# Side-chain replacements in a minibinder against a Maribacter lipocalin-like protein

Target, a lipocalin-like domain-containing protein from Maribacter (possibly one domain of it): MKLRFLIVLSMLFFACNTDDEPVIADAALEGEWQLLNVVCYCSFEPDTDFSLTKINFDTDRSRVTVIHDGQYSFFREAGEHFYGGQGDRIGFSDDTVYRFEVEGSLLTLTLQDNPEIADDEVTFVFKR

Starting minibinder, 90 residues: SRRAHRELVREFRRIAREMKALPGLMARDRKFLKGLEELIDALAANPNLSKKEVVKLYKEFKRRQGPPPTKAEQRAARKLRRAMLRYLRQ

Folding the sequences together gives this model.
């Protein structure tokens, strides 16, 4: 019984191997961040409260949870999102890619241009 | 192609219809819908536009809206982007 369980667990572990691209750079993303500002060629209503949007990175599971406590849904829809990391970038299942930069207590996520569709440049500035 | 263009217009109309049917739309959601309907009308009236010209109209619509600040707008914007990518890849 014990040996058969160890073999099955080992096979499950190997089948779920996600270590082929280490997320060392994305380890700096870990934890809770509060939206501070959105930088774009756009404008917002004067009463916009960015701080009602928060995110939480669980880098061990490659998940980010988005919370919107207000009427606006900045960054992404509320809930849990799986992401893939490579270098200074994270990508989501809808083919959106962000370049991330962590400097002290600030995190910036910059939407990367898809040259096919010419996505508008948007940077989300978070703090902790 | 003309077929790809027709499919894009059809998909945009479906997205607009779905958003319009949501309860509790905010005033800015109605502004978003008005801009989307204008985009759809421009595309439908000009079935021979190149992909580059279609992207230009789509980008102008997006600039008028800014980042999608409401849940309804964000959902619709994501669907519109997916439809655009399918169109461009044909």
């Amino acid at each position: 019984m014990k040996l058969r369980f160890l073999i099955v667990l080992s096979m499950l572990f190997f089948a779920c191997n996600t270590d082929d691209e280490p997320v060392i750079a994305d380890a700096a993303l870990e934890g809770e961040w509060q939206l501070l500002n959105v930088v774009c060629y756009c404008s917002f209503e004067p009463d916009t409260d960015f701080s009602l949007t928060k995110i939480n990175f669980d880098t061990d599971r490659s998940r980010v949870t988005v919370i919107h406590d207000g009427q606006y849904s900045f960054f992404r829809e509320a809930g849990e999102h799986f992401y893939g990391g490579q270098g200074d970038r994270i990508g989501f299942s809808d083919d959106t890619v962000y370049r991330f930069e962590v400097e002290g207590s600030l995190l910036t996520l910059t939407l990367q241009d898809n040259p096919e569709i010419a996505d508008d440049e948007v940077t989300f500035v978070f703090k902790r | 192609s003309r077929r790809a263009h027709r499919e894009l217009v059809r998909e945009f109309r479906r997205i607009a219809r779905e958003m319009k049917a949501l309860p509790g739309l905010m005033a800015r959601d109605r502004k978003f819908l008005k801009g989307l309907e204008e985009l759809i009308d421009a595309l439908a009236a000009n079935p021979n536009l190149s992909k580059k010209e279609v992207v230009k109209l789509y980008k102008e619509f997006k600039r008028r809206q800014g980042p999608p600040p409401t849940k309804a707008e964000q959902r619709a914007a994501r669907k519109l982007r997916r439809a655009m990518l399918r169109y461009l890849r044909q």

The target site consisted mostly of loops. It included an aromatic group (F44, Y72, F74, F75), the oppositely charged neighbours R76 and E77, and acidic stretches at D94–T96 and E116–D120.

All structures and binding effects described here were computed, not measured. Each candidate was built on, and compared with, the best design so far, called the reference. Replacements were always in the binder.

## M26->V + R75->P

M26 lay in a loop and R75 in helix 4. Their contacts were unknown, because the starting design could not be placed reliably on the target. Computed binding went up sharply, and this candidate became the reference.

P75 rested against target E77, while V26 made no consistent contact. Proline restricts the backbone and may have shaped the beginning of helix 4, although this pair alone could not assign the credit.

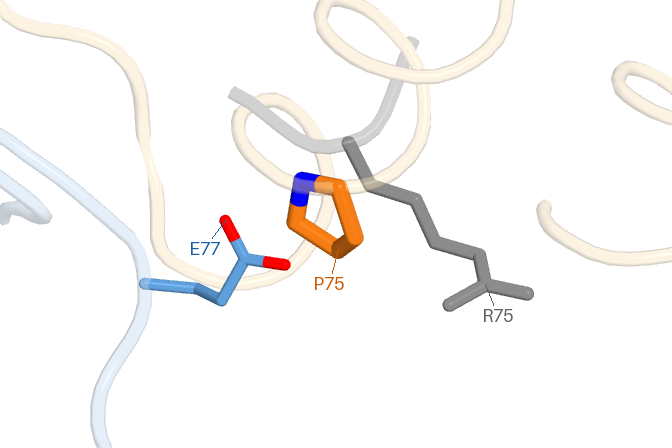
R75->P beside target E77, with the old side chain in gray, the new one in orange and the target in blue. Here and below, any dashes link polar atoms that lie close in one sampled model; some don't hold up in repeat predictions, and the text doesn't count them.

## K59->E + R78->H + R81->L

K59, in helix 3, hydrogen-bonded to the backbone of target A118. In helix 4, R78 formed a salt bridge with target E77, while R81 formed one with target D119 and hydrogen-bonded to T96 and the D94 backbone.

The replacements were predicted to destabilize the complex greatly, and no reliable binding mode remained. Removing positive charges that faced an acidic surface was a likely cause.

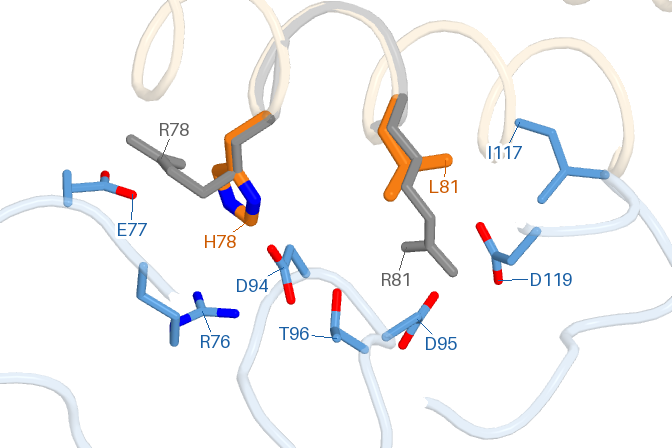
R81->L and R78->H overlaid on the reference pose, near target E77, D94 and D119.

## R28->A + R81->W

R28, in helix 2, only grazed target Y72, whereas R81 engaged target D94, T96 and D119. Computed binding went down steeply, and the binder's placement became uncertain. Tryptophan cannot form arginine's salt bridge, making position 81 the likelier culprit.

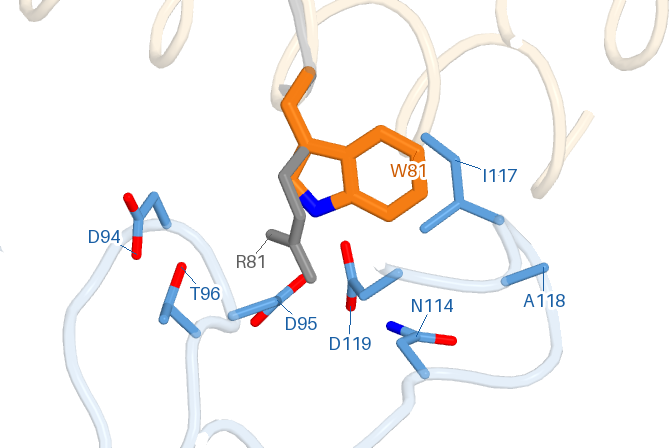
R81->W superimposed on the reference pose, among target D94, T96 and D119.

## P75->K + L85->Y

P75 touched target E77, and L85, farther along helix 4, lay against target E116 and I117. The pair was predicted to be strongly destabilizing, leaving no trustworthy contacts to inspect. Losing proline's rigidity or crowding the target loop with tyrosine could each have contributed.

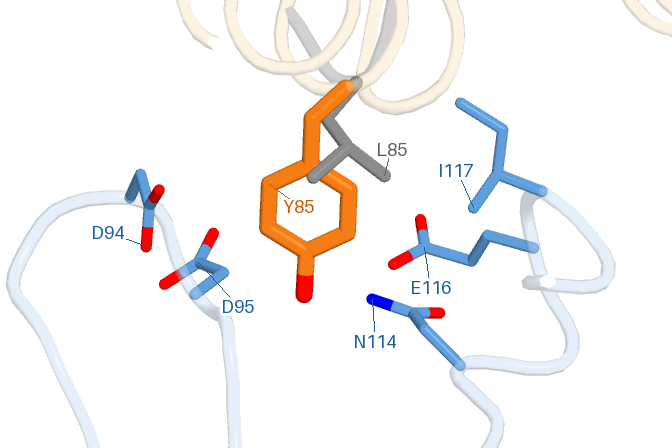
L85->Y laid over the reference pose, next to target E116 and I117.

## P68->M + K71->S + R81->K

In the loop before helix 4, P68 nestled against target F44, Y72 and F74, and K71 hydrogen-bonded to the target backbone at H68, G70 and Q71. R81 paired with target D119. Computed binding went far down, with no dependable structure for the complex.

Lysine kept the charge at position 81 but lacked arginine's broad hydrogen-bonding group. The loop replacements could equally have been responsible.

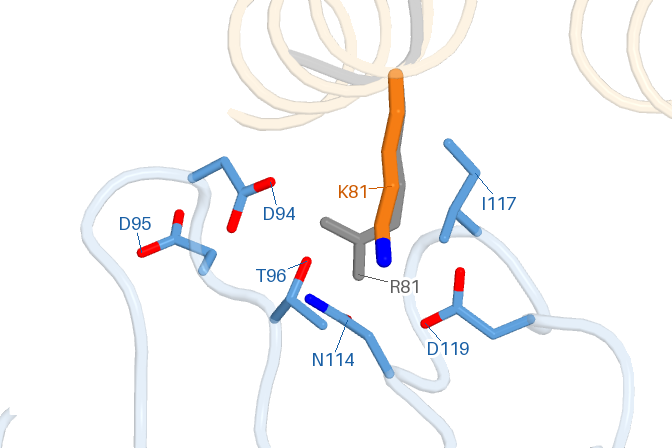
R81->K placed on the reference pose, with target D94, T96 and D119.

## R81->Y

This candidate replaced only R81, the helix 4 partner of target D94, T96 and D119. That was predicted to destabilize the complex severely, and the binder had no clear position.

Tyrosine can hydrogen-bond but carries no positive charge. Together with the leucine, tryptophan and lysine candidates, this suggested that the acidic patch favored arginine's combination of charge and geometry.

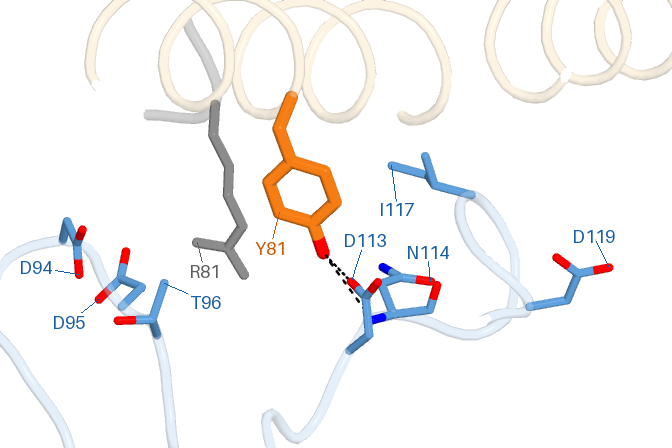
R81->Y among target D94, T96, I117 and D119.

## V26->M + K62->R + A77->M

Loop residue V26, K62 in helix 3 and A77 in helix 4 all lacked persistent target contacts. Computed binding went up, and all three replacements entered the reference, restoring the original M26.

R62 formed a salt bridge with target D120 and hydrogen-bonded to the I117 and A118 backbone. M26 met target Q71, while M77 found no steady partner. Elsewhere, binder T70 gained contact with target Y72, and binder L85 lost contact with target I117. Arginine's reach and extra hydrogen-bond donors offered a plausible explanation, but its contribution was not isolated.

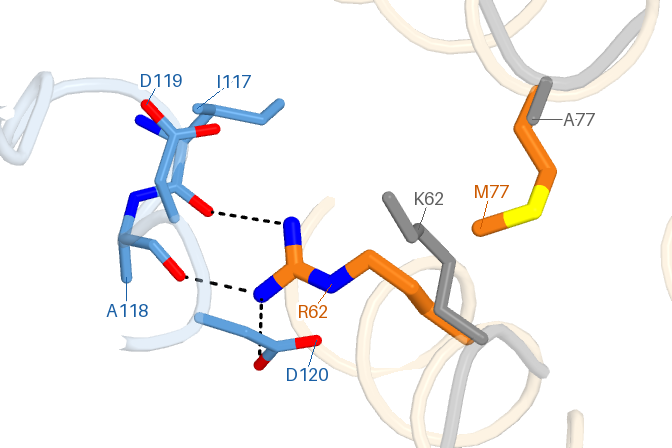
K62->R and A77->M, with target I117, A118, D119 and D120.

## R62->L + T70->W

R62 held the target's I117–D120 loop, and loop residue T70 leaned on target Y72. A large drop in computed binding followed, and the complex could not be modelled with confidence. Leucine could not reproduce arginine's polar bonds, and tryptophan may have been too bulky beside target Y72.

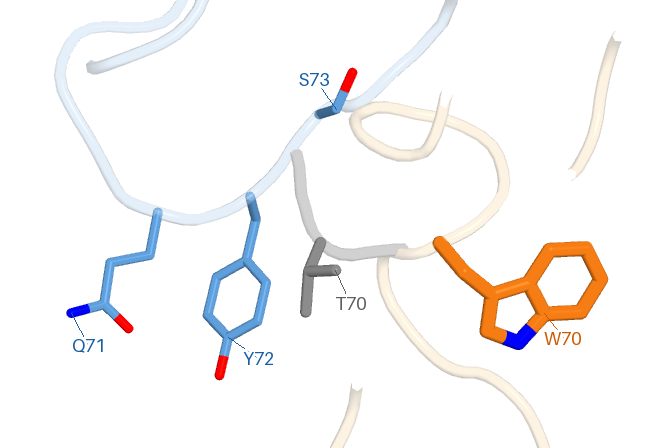
T70->W overlaid on the reference pose, beside target Q71, Y72 and S73.

## R78->K

R78 lay against target E77 and D94, forming a salt bridge with the former. Lysine in its place was predicted to destabilize the complex greatly.

K78 still touched target D94, but it lost the salt bridge and sat near the like-charged target R76. Binder Q74 also lost its hydrogen bond to the target S73 backbone. Charge alone was apparently insufficient without arginine's length and shape.

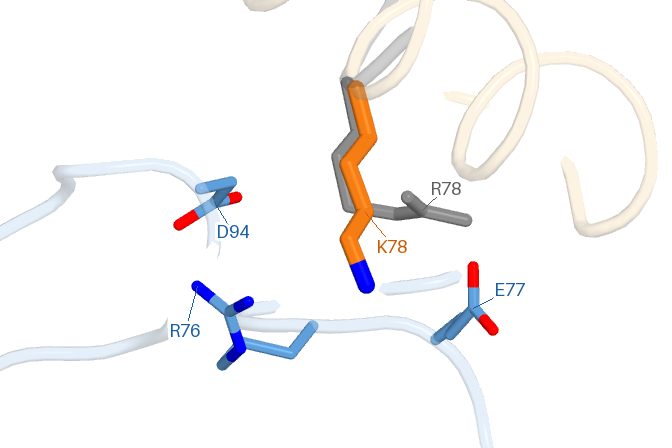
R78->K with target R76, E77 and D94.

## P75->R

This replacement returned P75, which contacted target E77, to its starting identity. Computed binding went down sharply, and the binder again lacked a reliable placement.

The reversal isolated proline's importance. Although arginine might seem a natural partner for glutamate, backbone shape probably mattered more here, which also fitted the earlier lysine candidate.

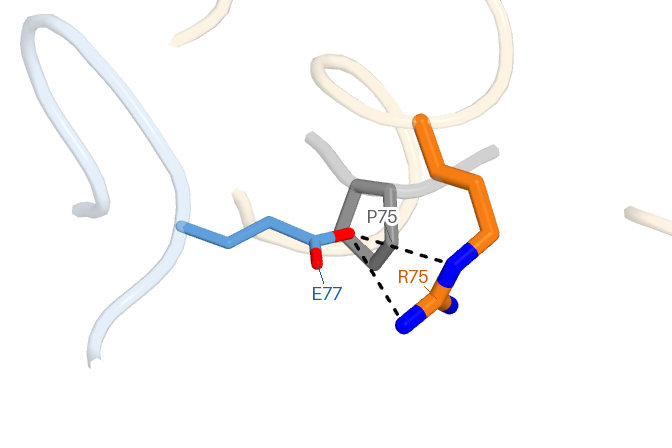
P75->R next to target E77.

## K59->W + L88->Y

K59 now rested on target A118, and L88, in helix 4, on target E116. The two aromatics were predicted to destabilize the complex badly, and no credible arrangement emerged. Large rings may have fitted poorly against this acidic loop, though neither was tested alone.

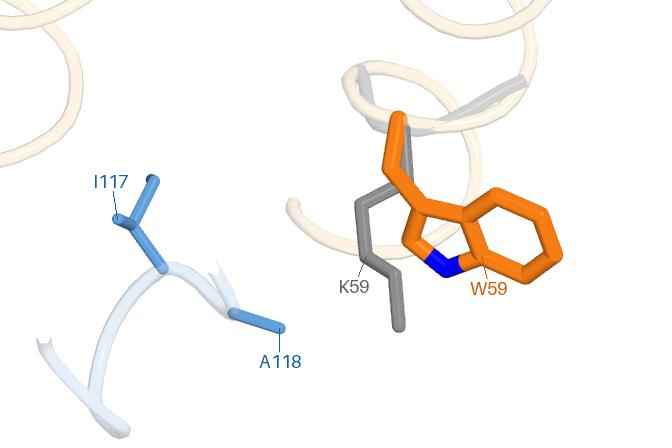
K59->W superimposed on the reference pose, near target I117 and A118.

## M26->L + R62->I + R78->Y

M26 touched target Q71, while R62 and R78 formed salt bridges with target D120 and E77, respectively. Computed binding went far down, leaving the new contacts undefined. Neither isoleucine nor tyrosine could supply those bridges, a likely cost given the sensitivity already seen at position 78.

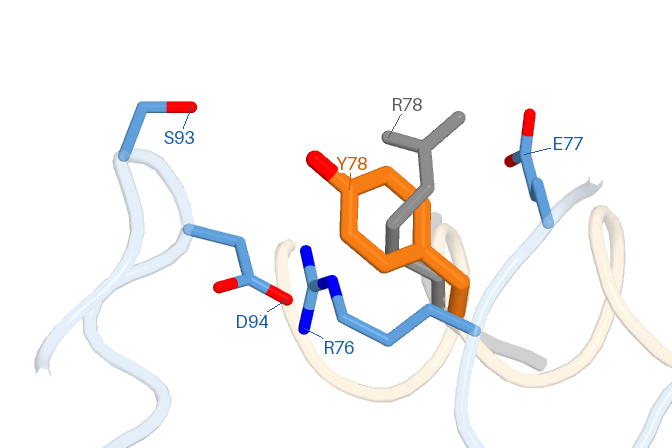
R78->Y among target R76, E77, S93 and D94.

## P69->Q

Loop residue P69 shared a backbone-to-backbone hydrogen bond with target S73. Glutamine was predicted to stabilize the complex greatly and was carried into the reference.

Q69 kept that bond, added one to the backbone of target S43, and settled against target F44 and F74. Binder P68 gave up its aromatic contacts, while M26 gained contact with target Y72, and R62 with target D119 and D120. Glutamine probably suited this spot because it could lie along the rings while its amide reached an exposed backbone group.

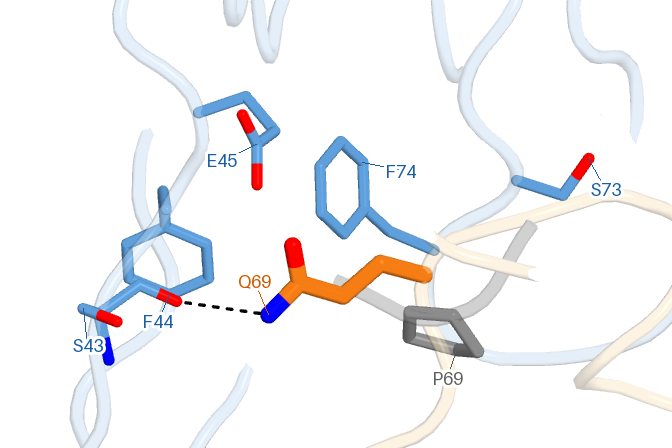
P69->Q with target S43, F44, S73 and F74.

## Q74->R + L85->I

Q74, in helix 4, hydrogen-bonded to the target S73 backbone and touched R76 and E77. L85 again contacted both target E116 and I117. With this pair, computed binding went down steeply.

R74 kept glutamine's contacts, reached target F74 and F75, and bonded to the F75 backbone. I85 only brushed target N114 and E116. Poorer packing by the β-branched isoleucine, or positive charge near target R76, may have outweighed the additions.

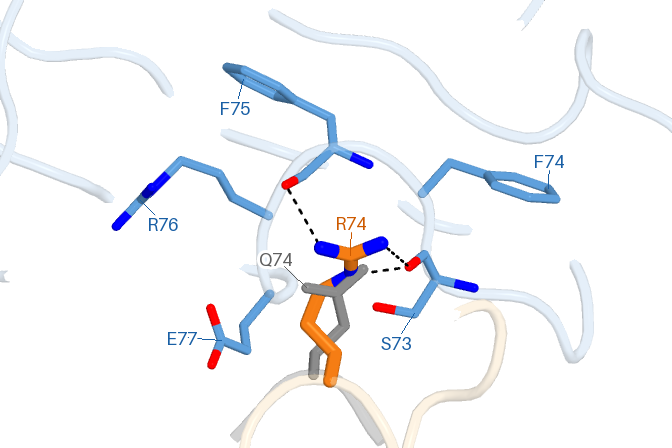
Q74->R alongside target S73, F74, F75, R76 and E77.

## V55->R + K59->V + Q74->W

In helix 3, V55 scarcely reached target E116 and K59 touched target A118. Q74 lay along target S73, R76 and E77. Computed binding was essentially unchanged, so the reference stayed.

R55 hydrogen-bonded to the backbone of target P115 and E116, and V59 still met target A118. W74 retained the bond to target S73 and added contact with F75, while binder P75 lost touch with target E77. The replacements may each have been tolerated, or gains and losses may have cancelled.

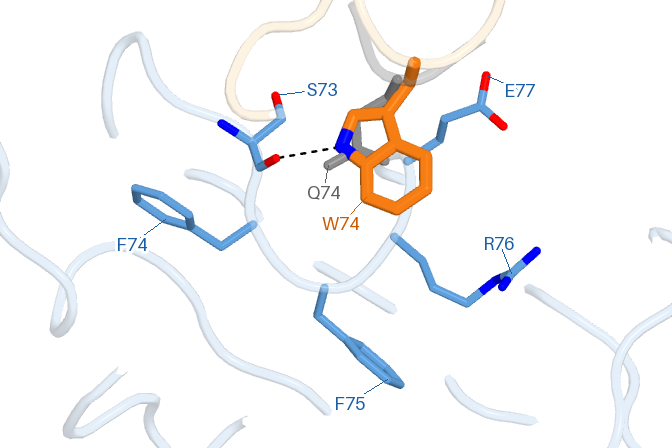
Q74->W beside target S73, F75, R76 and E77.

## P68->K

In this reference, loop residue P68 made only glancing contact with target S73 and F74. Lysine was predicted to destabilize the complex.

K68 formed a salt bridge with target E45, hydrogen-bonded to T48, and lay against F44, Y72 and F74. However, binder Q69 lost its bond to target S43, M26 lost target Q71, and R62 no longer packed against target D120. The new contacts seemingly came at the expense of a more favorable existing arrangement.

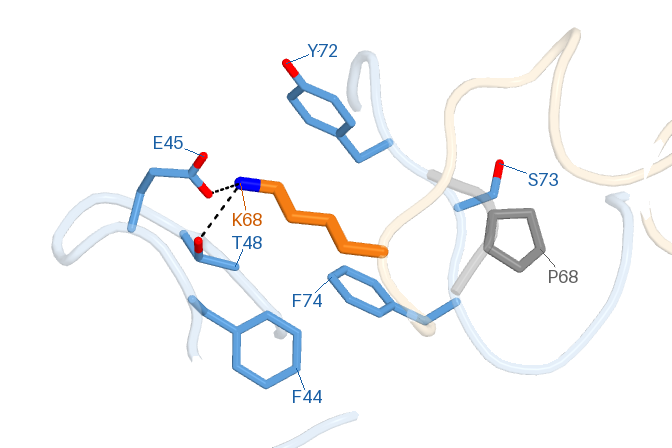
P68->K, with the old binder laid onto the new pose, near target F44, E45, T48 and Y72.

## P67->L + Q74->Y

Loop residue P67 sat against target C40 and C42, and Q74 against target S73, R76 and E77. Computed binding went down by a wide margin, and no convincing pose remained. Because an earlier candidate had accommodated tryptophan at position 74, suspicion fell on the loss of proline, though this was unproven.

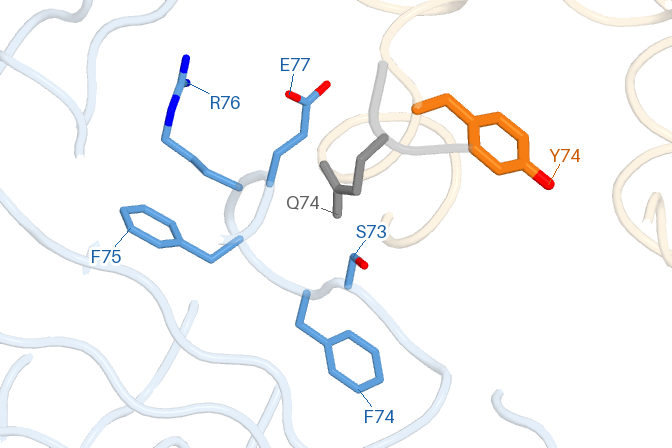
Q74->Y with target S73, F74, F75, R76 and E77.

## R28->Q + Q74->H + P75->Q

R28 now skimmed target E45, Q74 bonded to the target S73 backbone, and P75 rested on target E77. Together, the replacements were predicted to destabilize the complex.

Q28 had no lasting contact, H74 preserved glutamine's partners, and Q75 hydrogen-bonded to target E77. Binder R62 switched its salt bridge from target D120 to D119, while Q69 and K71 lost bonds to target S43 and S73, respectively. Removing proline may have shifted the neighbouring loop, consistent with the other replacements at position 75.

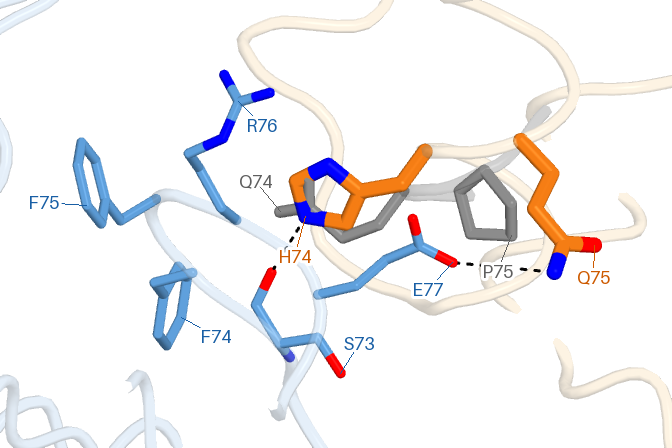
Q74->H and P75->Q near target S73, R76 and E77.

## The resulting design

The best design overall was the P69->Q candidate: SRRAHRELVREFRRIAREMKALPGLMARDRKFLKGLEELIDALAANPNLSKKEVVKLYKEFRRRQGPPQTKAEQPAMRKLRRAMLRYLRQ

It differed from the start by K62->R + P69->Q + R75->P + A77->M. Its computed binding was far higher, and its interface was predicted with confidence. M77 was carried along without evidence of a benefit of its own.

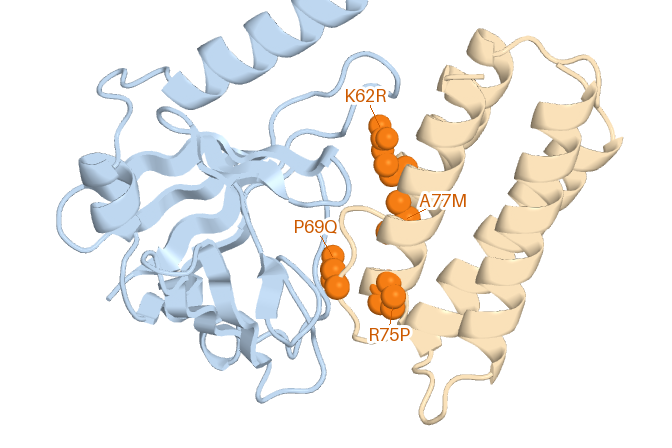
The whole final complex, with the target in pale blue, the binder in pale orange and side chains that differ from the start as orange spheres.

## What this target wanted from a binder

The predictions favored arginines facing the target's acidic residues: binder R62 at target D120, R78 at E77, and R81 at D119 and the D94 backbone. Single replacements supported R78 and R81 most directly. Binder R89 also bridged to target D95 and E116 but was never varied.

At the aromatic patch, they favored glutamine at binder position 69, combining packing with hydrogen bonds to the target backbone, and a rigid proline nearby at position 75. Binder Q74 bonded to target S73, a role other side chains could also fill. Nonpolar contacts completed the modelled interface, with less certain individual value: binder P67 on target C40 and C42, M26 on Q71 and Y72, and M84 and L85 on I117.

The predictions argued against replacing the central arginines, even with lysine, and against removing P75 or putting lysine at position 68. Candidates with large aromatics at positions 59, 70, 85 or 88 also fared poorly, though always in combination with other replacements. Extra contacts were no guarantee of higher computed binding, especially when they displaced existing ones.